# A nanobody against an exposed strand of an RND efflux membrane fusion protein

An exposed β-strand poses a mixed chemical problem: its backbone needs hydrogen-bond partners to replace water, while its small apolar side chains offer little to grip. Such was the site on this target, an RND efflux membrane fusion protein from Enterobacterales. All structures and effects on binding described here were computed, not measured.

Target sequence: MDTQQNAVVIPAAALQMGNEGHFVWVLNDENKVSKHSVTPGIQDSQKVVISAGLSAGDRVVTDGIDRLTEGAKVEVVTASSGEQAQPAPRQSGKHGARS

Starting nanobody: EVQLVESGGGLVQPGGSLRLSCAASGRTSRNLAMAWFRQAPGQEREFVAGIILIWDYSLYADSVRGRFTNSRDNSKNTLYLQMNSLRAEDTAVYYCAAQYVRTDVVVFSEEAMEYWGQGTLVTVSS

This is the structural model for those sequences.
Amino acid sequence: MDTQQNAVVIPAAALQMGNEGHFVWVLNDENKVSKHSVTPGIQDSQKVVISAGLSAGDRVVTDGIDRLTEGAKVEVVTASSGEQAQPAPRQSGKHGARS
Amino acid sequence: EVQLVESGGGLVQPGGSLRLSCAASGRTSRNLAMAWFRQAPGQEREFVAGIILIWDYSLYADSVRGRFTNSRDNSKNTLYLQMNSLRAEDTAVYYCAAQYVRTDVVVFSEEAMEYWGQGTLVTVSS
């Protein structure tokens, strides 16, 4: 029986160290974050392999981490070699579906 | 759809080298992560090497690190696996696989791979 058959790769910037060990911020469908404990493996300056704690389809935060707390809502921007200057939302409102 | 066709398998002596090719066609893009898996007789299919195209990042299973190298020709949508210092334990059917990268979390598992080639046999024997 093999102990590990998955290689999960994330940007190294997503990997954080807290009081309880390594974690990442994972986004839910409402773009709110939660801490997920992870077990890191082989790492270089740009990427890290995660042996436990993440699944396919998870989204992780790689930028703006300094300001996050459990349940914080974040703005997701789509990078396409261009840039999107977006004003920070200043009030809670319901977000409609847009693609 | 993405179609994958492997080639380059064959018989080689221990210590020898072989280069596998995986030609990708159809709806290809830099949003792909591609991988090599292998399956020896009586064994489960195991991850060998992968590349995440938009990150230009390659990774390798511990058993092949330092001996196998990914490379690619973007103009031909072809992934290569250079296998050096081959050992009898490298004998297997090698499969090319691909998935679309949809998030910053990329998983190289059989279940996560969306497209598979037919496989090419590599035999390392004296």
């Amino acid at each position: 029986m093999d102990t590990q058959q998955n290689a999960v790769v994330i940007p190294a910037a997503a990997l954080q160290m807290g009081n309880e060990g390594h974690f990442v911020w994972v986004l839910n469908d409402e773009n709110k974050v939660s801490k997920h404990s992870v077990t890191p493996g082989i790492q270089d300056s740009q990427k890290v392999v995660i042996s436990a704690g993440l699944s396919a389809g998870d989204r992780v935060v790689t930028d703006g981490i300094d300001r996050l707390t459990e349940g914080a809502k974040v703005e997701v921007v789509t990078a396409s070699s261009g840039e999107q200057a977006q004003p920070a939302p200043r009030q809670s409102g319901k977000h409609g579906a847009r693609s | 759809e993405v179609q994958l066709v492997e080639s380059g398998g064959g018989l080689v002596q221990p210590g020898g080298s072989l280069r596998l090719s995986c030609a990708a066609s159809g709806r290809t893009s830099r949003n792909l992560a591609m991988a090599w898996f292998r399956q020896a007789p009586g064994q489960e299919r195991e991850f060998v090497a992968g590349i995440i195209l938009i990150w230009d990042y390659s990774l390798y299973a511990d058993s092949v690190r330092g001996r196998f190298t990914n490379s690619r020709d973007n103009s031909k949508n072809t992934l290569y696996l250079q296998m050096n210092s081959l050992r009898a334990e490298d004998t297997a059917v090698y499969y090319c696989a691909a998935q679309y990268v949809r998030t910053d979390v990329v998983v190289f598992s059989e279940e996560a791979m969306e497209y598979w080639g037919q496989g090419t046999l590599v035999t390392v024997s004296s």

Numbering is sequential along each chain, without an antibody scheme. Initially, the binder's CDR3 paired with the backbone of target Ala7 and Val9 and reached the target loop spanning Leu54 to Val60, while CDR2 covered target Val9 and Lys47. All mutations were in the binder, and each candidate was compared with the best design so far.

## The surface around target Pro11

The first candidate changed Asp104 to Gly and Phe108 to Leu. Asp104 had rested against target Pro11, and Phe108 had both covered target Ala7 and paired with its backbone. The predicted loss was large, and the nanobody could not be placed reliably. Added flexibility or reduced packing could have been responsible.

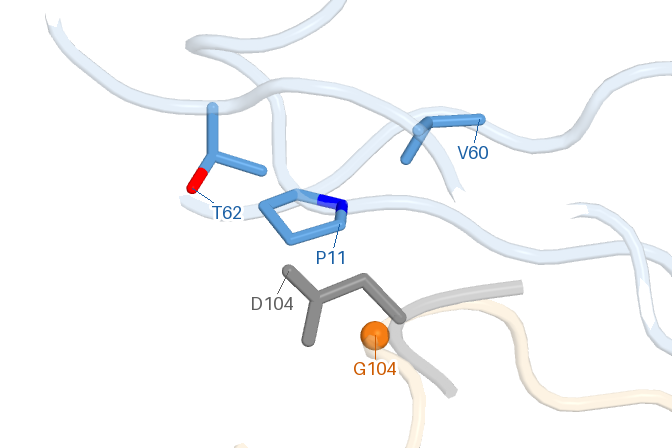
Asp104 to Gly, with the old side chain gray, the new one orange, and target Pro11, Val60 and Thr62 blue. Only one of the repeated predictions is pictured each time, with dashes for its possible hydrogen bonds; the description keeps to bonds found in a majority of the models.

Next came Ile52 to Tyr, Asp104 to Leu and Val106 to Ala. Ile52 had touched target Val9, Val106 had hydrogen-bonded to its backbone, and Asp104 had met target Pro11. A large predicted loss followed, with no convincing complex. Tyrosine may have crowded the strand, and alanine favors strand geometry less than valine.

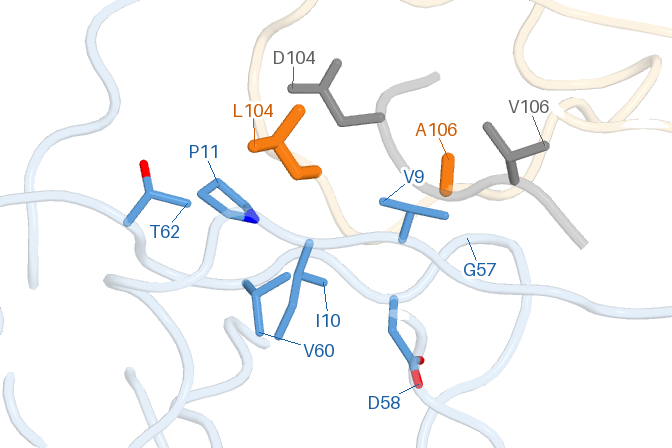
Asp104 to Leu and Val106 to Ala, near target Val9, Pro11 and Val60.

Tyr57 to Trp was paired with Asp104 to Asn. The tyrosine had lain against target Val9 and Lys47, the aspartate against target Pro11. This gave a large predicted gain, and both mutations were kept. Trp57 additionally reached target Val49 and hydrogen-bonded to target Asp44, while Asn104 added packing against target Val60 and a hydrogen bond to its backbone. Binder Trp55 lost contact with target Pro11. Either the broader ring or the amide, which unlike a carboxylate can donate hydrogen bonds, might explain the gain.

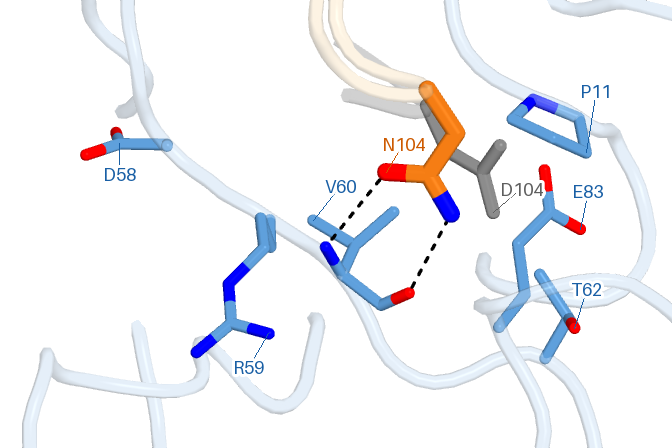
Asp104 to Asn, near target Pro11, Val60 and Thr62.

## The CDR3 strand and its flanks

One candidate combined Val106 to Asp, Phe108 to Val and Ser109 to Leu. Val106 and Phe108 had paired with target Val9 and Ala7, respectively, while Ser109 grazed target Asn6. The result was a large predicted loss without a dependable binding mode. Burying a charge beside the apolar strand was plausibly costly.

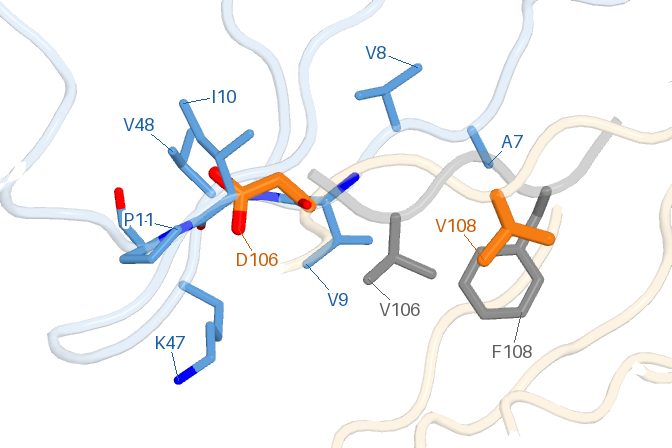
Val106 to Asp and Phe108 to Val, overlaid on the earlier pose beside target Ala7 and Val9.

Val106 to Asp was then tried with Phe108 to Leu, at the same partners of target Val9 and Ala7. This also brought a large predicted loss and uncertain placement. The shared aspartate was a suspect, but both candidates had also removed the aromatic ring.

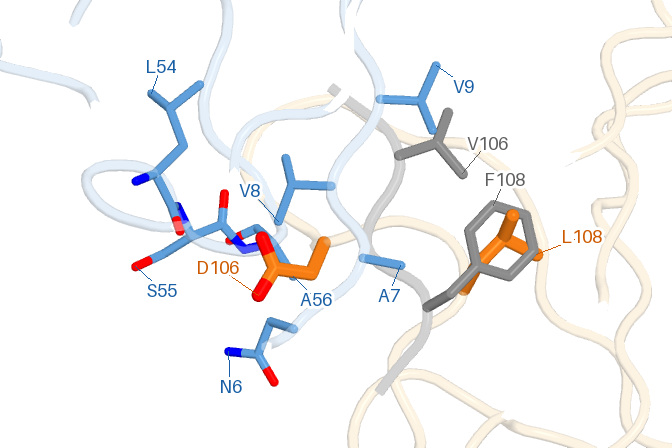
Val106 to Asp and Phe108 to Leu, overlaid on the earlier pose beside target Ala7, Val8 and Val9.

Asn104 to Tyr and Val106 to Leu replaced the residues hydrogen-bonded to target Val60 and Val9. The predicted loss was large, and no clear arrangement emerged. Tyrosine lacks the compact amide, and leucine lacks the β-branching that favors an extended backbone; either could have mattered.

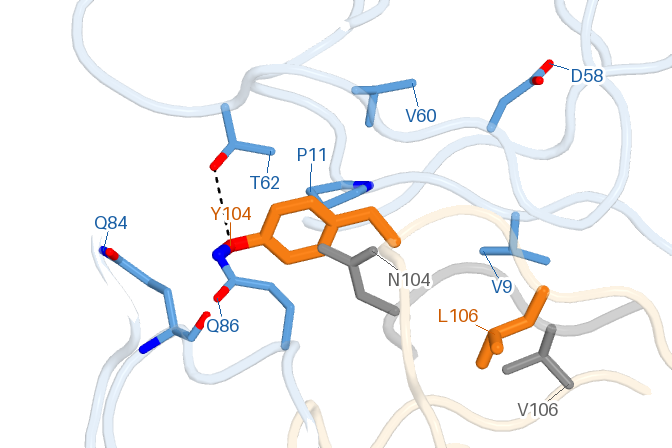
Asn104 to Tyr and Val106 to Leu, near target Val9, Pro11 and Val60.

Another candidate carried Leu59 to Arg, Asn104 to Ser and Val106 to Thr. Leu59 and Val106 had engaged target Val9, and Asn104 target Pro11 and Val60. It suffered a large predicted loss, leaving no trustworthy contacts. Polar replacements may have suited the valine surface poorly, or serine may have been too short.

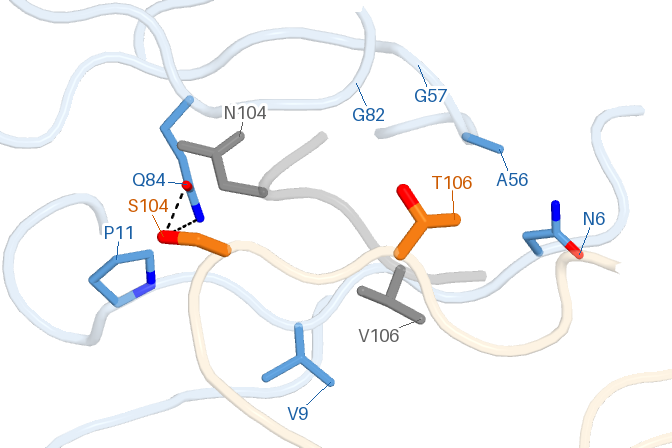
Asn104 to Ser and Val106 to Thr, near target Val9 and Pro11.

Thr103 to Arg, Val105 to Ile and Val106 to Tyr followed. Thr103 had hydrogen-bonded to the backbone of target Asp58, Val105 had nestled among target Ile10, Leu54 and Val60, and Val106 had paired with target Val9. A large loss was predicted, with no settled complex. Three bigger side chains may have overfilled the site, and arginine could have been repelled by target Arg59.

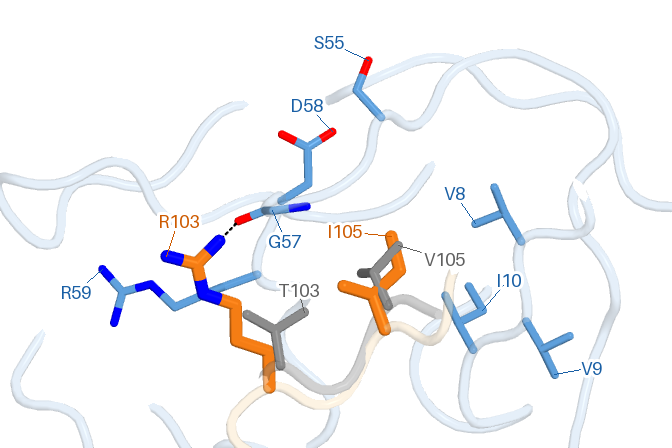
Val105 to Ile and Thr103 to Arg, near target Ile10, Asp58 and Arg59.

Asn104 to Gly, alone, altered the residue lying against target Pro11 and Val60. It produced a large predicted loss and no reliable placement. Here the cause was isolated, suggesting that the side chain supplied important contacts, restrained the loop, or both.

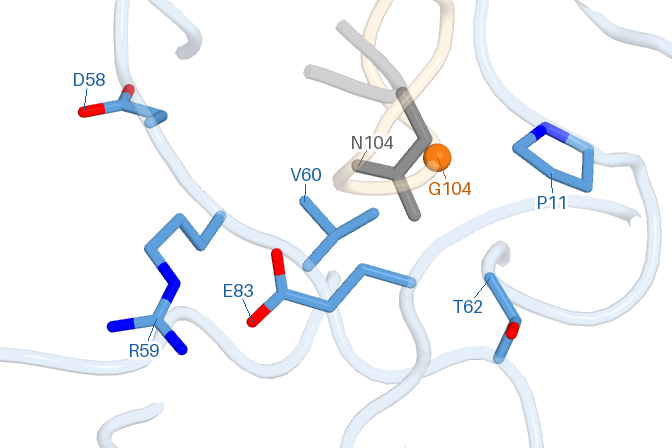
Asn104 to Gly, near target Pro11, Val60 and Thr62.

Ala112 to Thr changed a CDR3 residue with no persistent target contact. It yielded a predicted gain and was carried forward. Thr112 only brushed target Ala56, while binder Trp55 and Phe108 lost packing against target Val9, and binder Trp57 against target Val49. These contacts did not explain the gain.

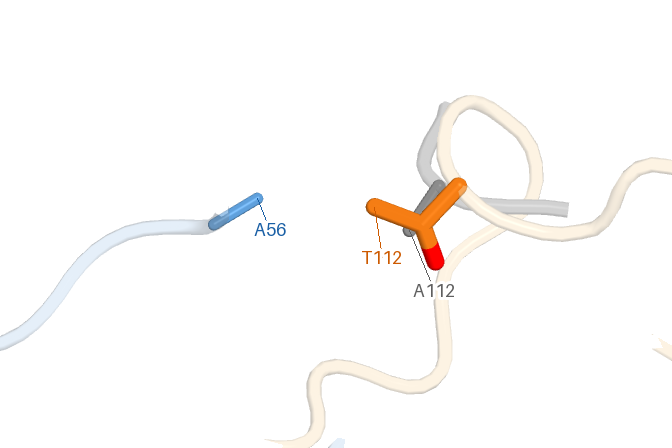
Ala112 to Thr, beside target Ala56.

## Where CDR2 and CDR3 meet the target

In CDR2, Ile52 to Val accompanied Trp55 to Ser. Ile52 had touched target Val9, and Trp55 now leaned on target Pro11 and Lys47. The pair gave a large predicted loss and an ill-defined complex. Shrinking both side chains perhaps removed too much apolar cover.

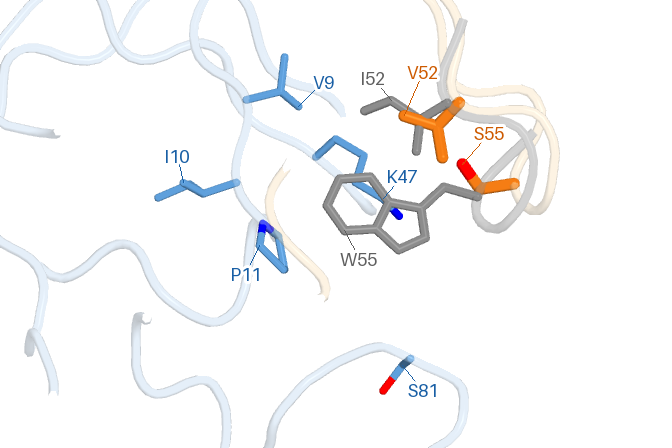
Trp55 to Ser and Ile52 to Val, overlaid on the earlier pose beside target Val9, Pro11 and Lys47.

Leu59 to Gly, Thr103 to Pro and Phe108 to Met altered contacts with target Val9, Asp58 and Ala7, respectively. The predicted loss was large, with no credible binding geometry. Glycine offers no side chain, proline no hydrogen-bond donor and methionine no ring, so each could have contributed.

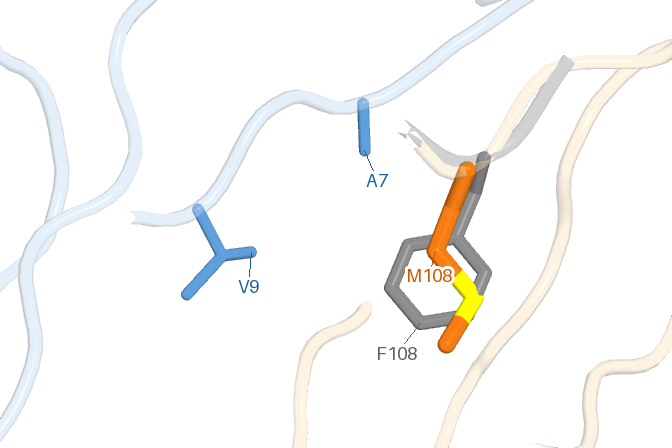
Phe108 to Met, overlaid on the earlier pose beside target Ala7 and Val9.

The next candidate made Thr103 to Ser, Val105 to Gln and Val107 to Ile. Thr103 had bonded to target Asp58, Val105 had sat among target Ile10, Leu54 and Val60, and Val107 had touched target Val8 and Ala56. A large predicted loss left its placement unresolved. Polar glutamine in an apolar hollow seemed the likeliest cause, though it was not tested alone.

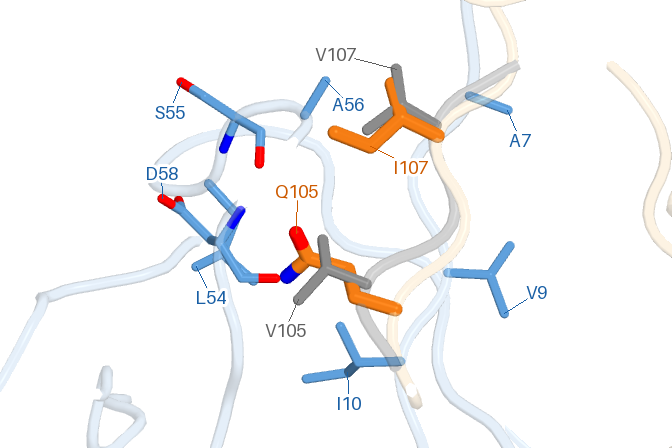
Val105 to Gln and Val107 to Ile, overlaid on the earlier pose beside target Ile10, Leu54 and Ala56.

Trp55 to His, Leu59 to Ile and Val106 to Ile came together. Trp55 had contacted target Pro11 and Lys47, the other two target Val9. The outcome was a predicted gain, and all three joined the best design so far. His55 made no lasting contact, Ile59 still packed against target Val9, and Ile106 retained the backbone pairing. Apolar, β-branched isoleucine may have suited both strand positions, but the contacts singled out no mutation.

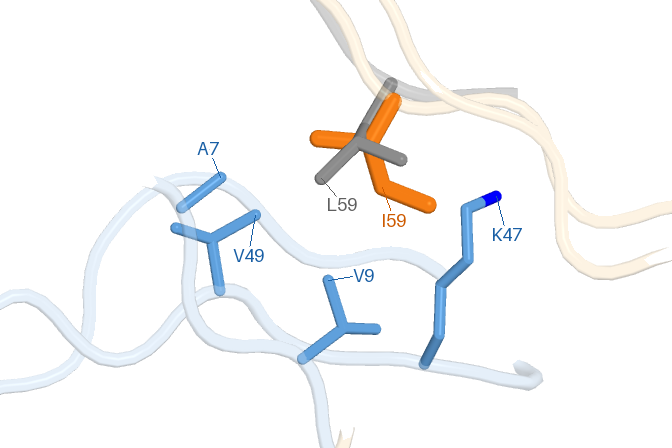
Leu59 to Ile, near target Ala7, Val9 and Val49.

Ser58 to Met was combined with Asn104 to Tyr and Val105 to Tyr. Ser58 had skimmed target Lys47, Asn104 had bonded to target Val60, and Val105 had filled the hollow beside target Leu54. The predicted loss was large, although a complex still formed in the model. Met58 stayed marginal, Tyr104 met target Pro11 and Thr62 without the Val60 bond, and Tyr105 left target Leu54 while bonding to the backbone of target Ser55 and Asp58. The framework gained contacts with target Gln5, but binder Thr103 lost its hydrogen bond and binder Ile52 its packing. The two rings probably displaced the loop.

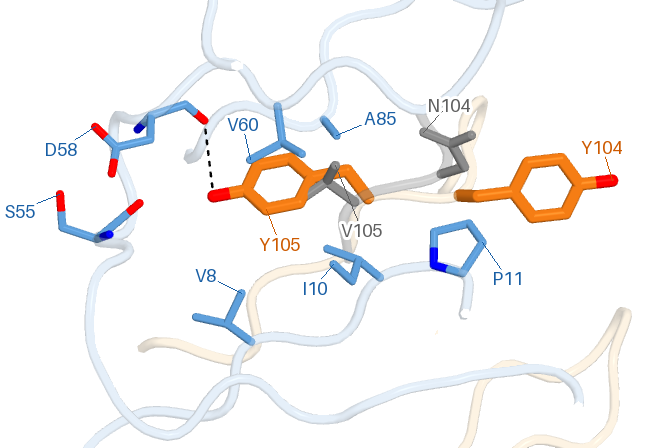
Val105 to Tyr and Asn104 to Tyr, with the old binder overlaid on the new pose near target Ile10, Pro11 and Val60.

## The CDR2 edge over target Val9

Ile59 to Trp changed a single side chain resting on target Val9. A large predicted loss resulted, with no well-defined pose. The indole was probably too bulky for a space that had accepted leucine and isoleucine.

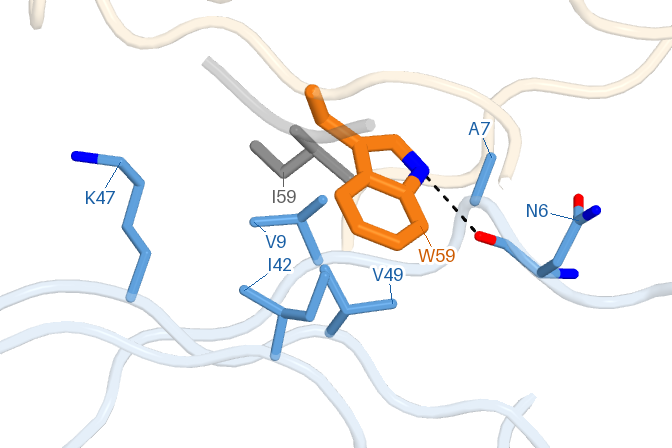
Ile59 to Trp, near target Ala7, Val9 and Val49.

Ser58 to Thr and Ile59 to Pro altered a glancing contact with target Lys47 and the packing against target Val9. The predicted loss was large, and the binder's position uncertain. Proline may have distorted the CDR2 strand, although threonine's share remained unknown.

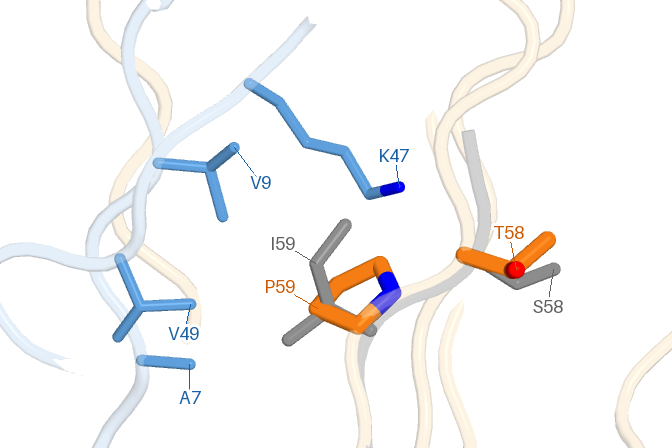
Ile59 to Pro and Ser58 to Thr, overlaid on the earlier pose beside target Val9 and Lys47.

## The whole interface

The best design overall carried Trp55 to His, Tyr57 to Trp, Leu59 to Ile, Asp104 to Asn, Val106 to Ile and Ala112 to Thr. It showed a large predicted gain over the start, with a confidently modelled interface.

Final nanobody: EVQLVESGGGLVQPGGSLRLSCAASGRTSRNLAMAWFRQAPGQEREFVAGIILIHDWSIYADSVRGRFTNSRDNSKNTLYLQMNSLRAEDTAVYYCAAQYVRTNVIVFSEETMEYWGQGTLVTVSS

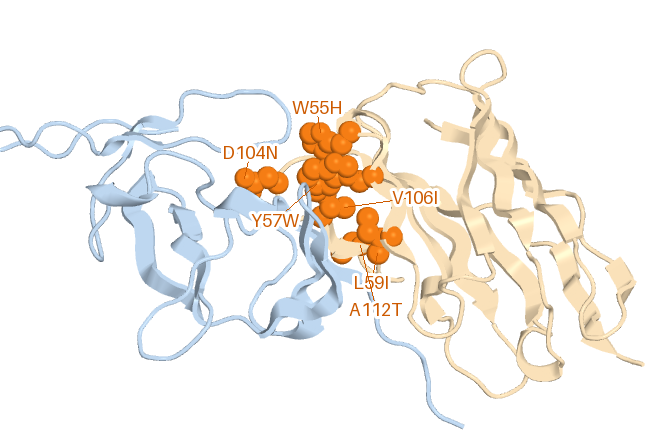
The final complex, with the target pale blue, the binder pale orange and side chains differing from the start as orange spheres.

The predictions favored a CDR3 that paired with target Val9 and Ala7 through the backbone of binder positions 106 and 108, with apolar, β-branched valine or isoleucine at 106 and phenylalanine at 108. Binder Val105 and Val107 supplied compact apolar packing, while Thr103 and Asn104 hydrogen-bonded to the target loop's backbone. In CDR2, they favored covering target Val9 with Ile52, Trp57 and a medium aliphatic residue at 59. Threonine at binder position 112 also helped, for unclear reasons.

The clearest things to avoid were glycine at 104 and tryptophan at 59, each tested alone. More tentatively, because those mutations came in groups, the predictions disfavored charged or polar residues at 59 and 106, larger residues at 104 and 105, proline at 59 or 103, and removing the ring at 108.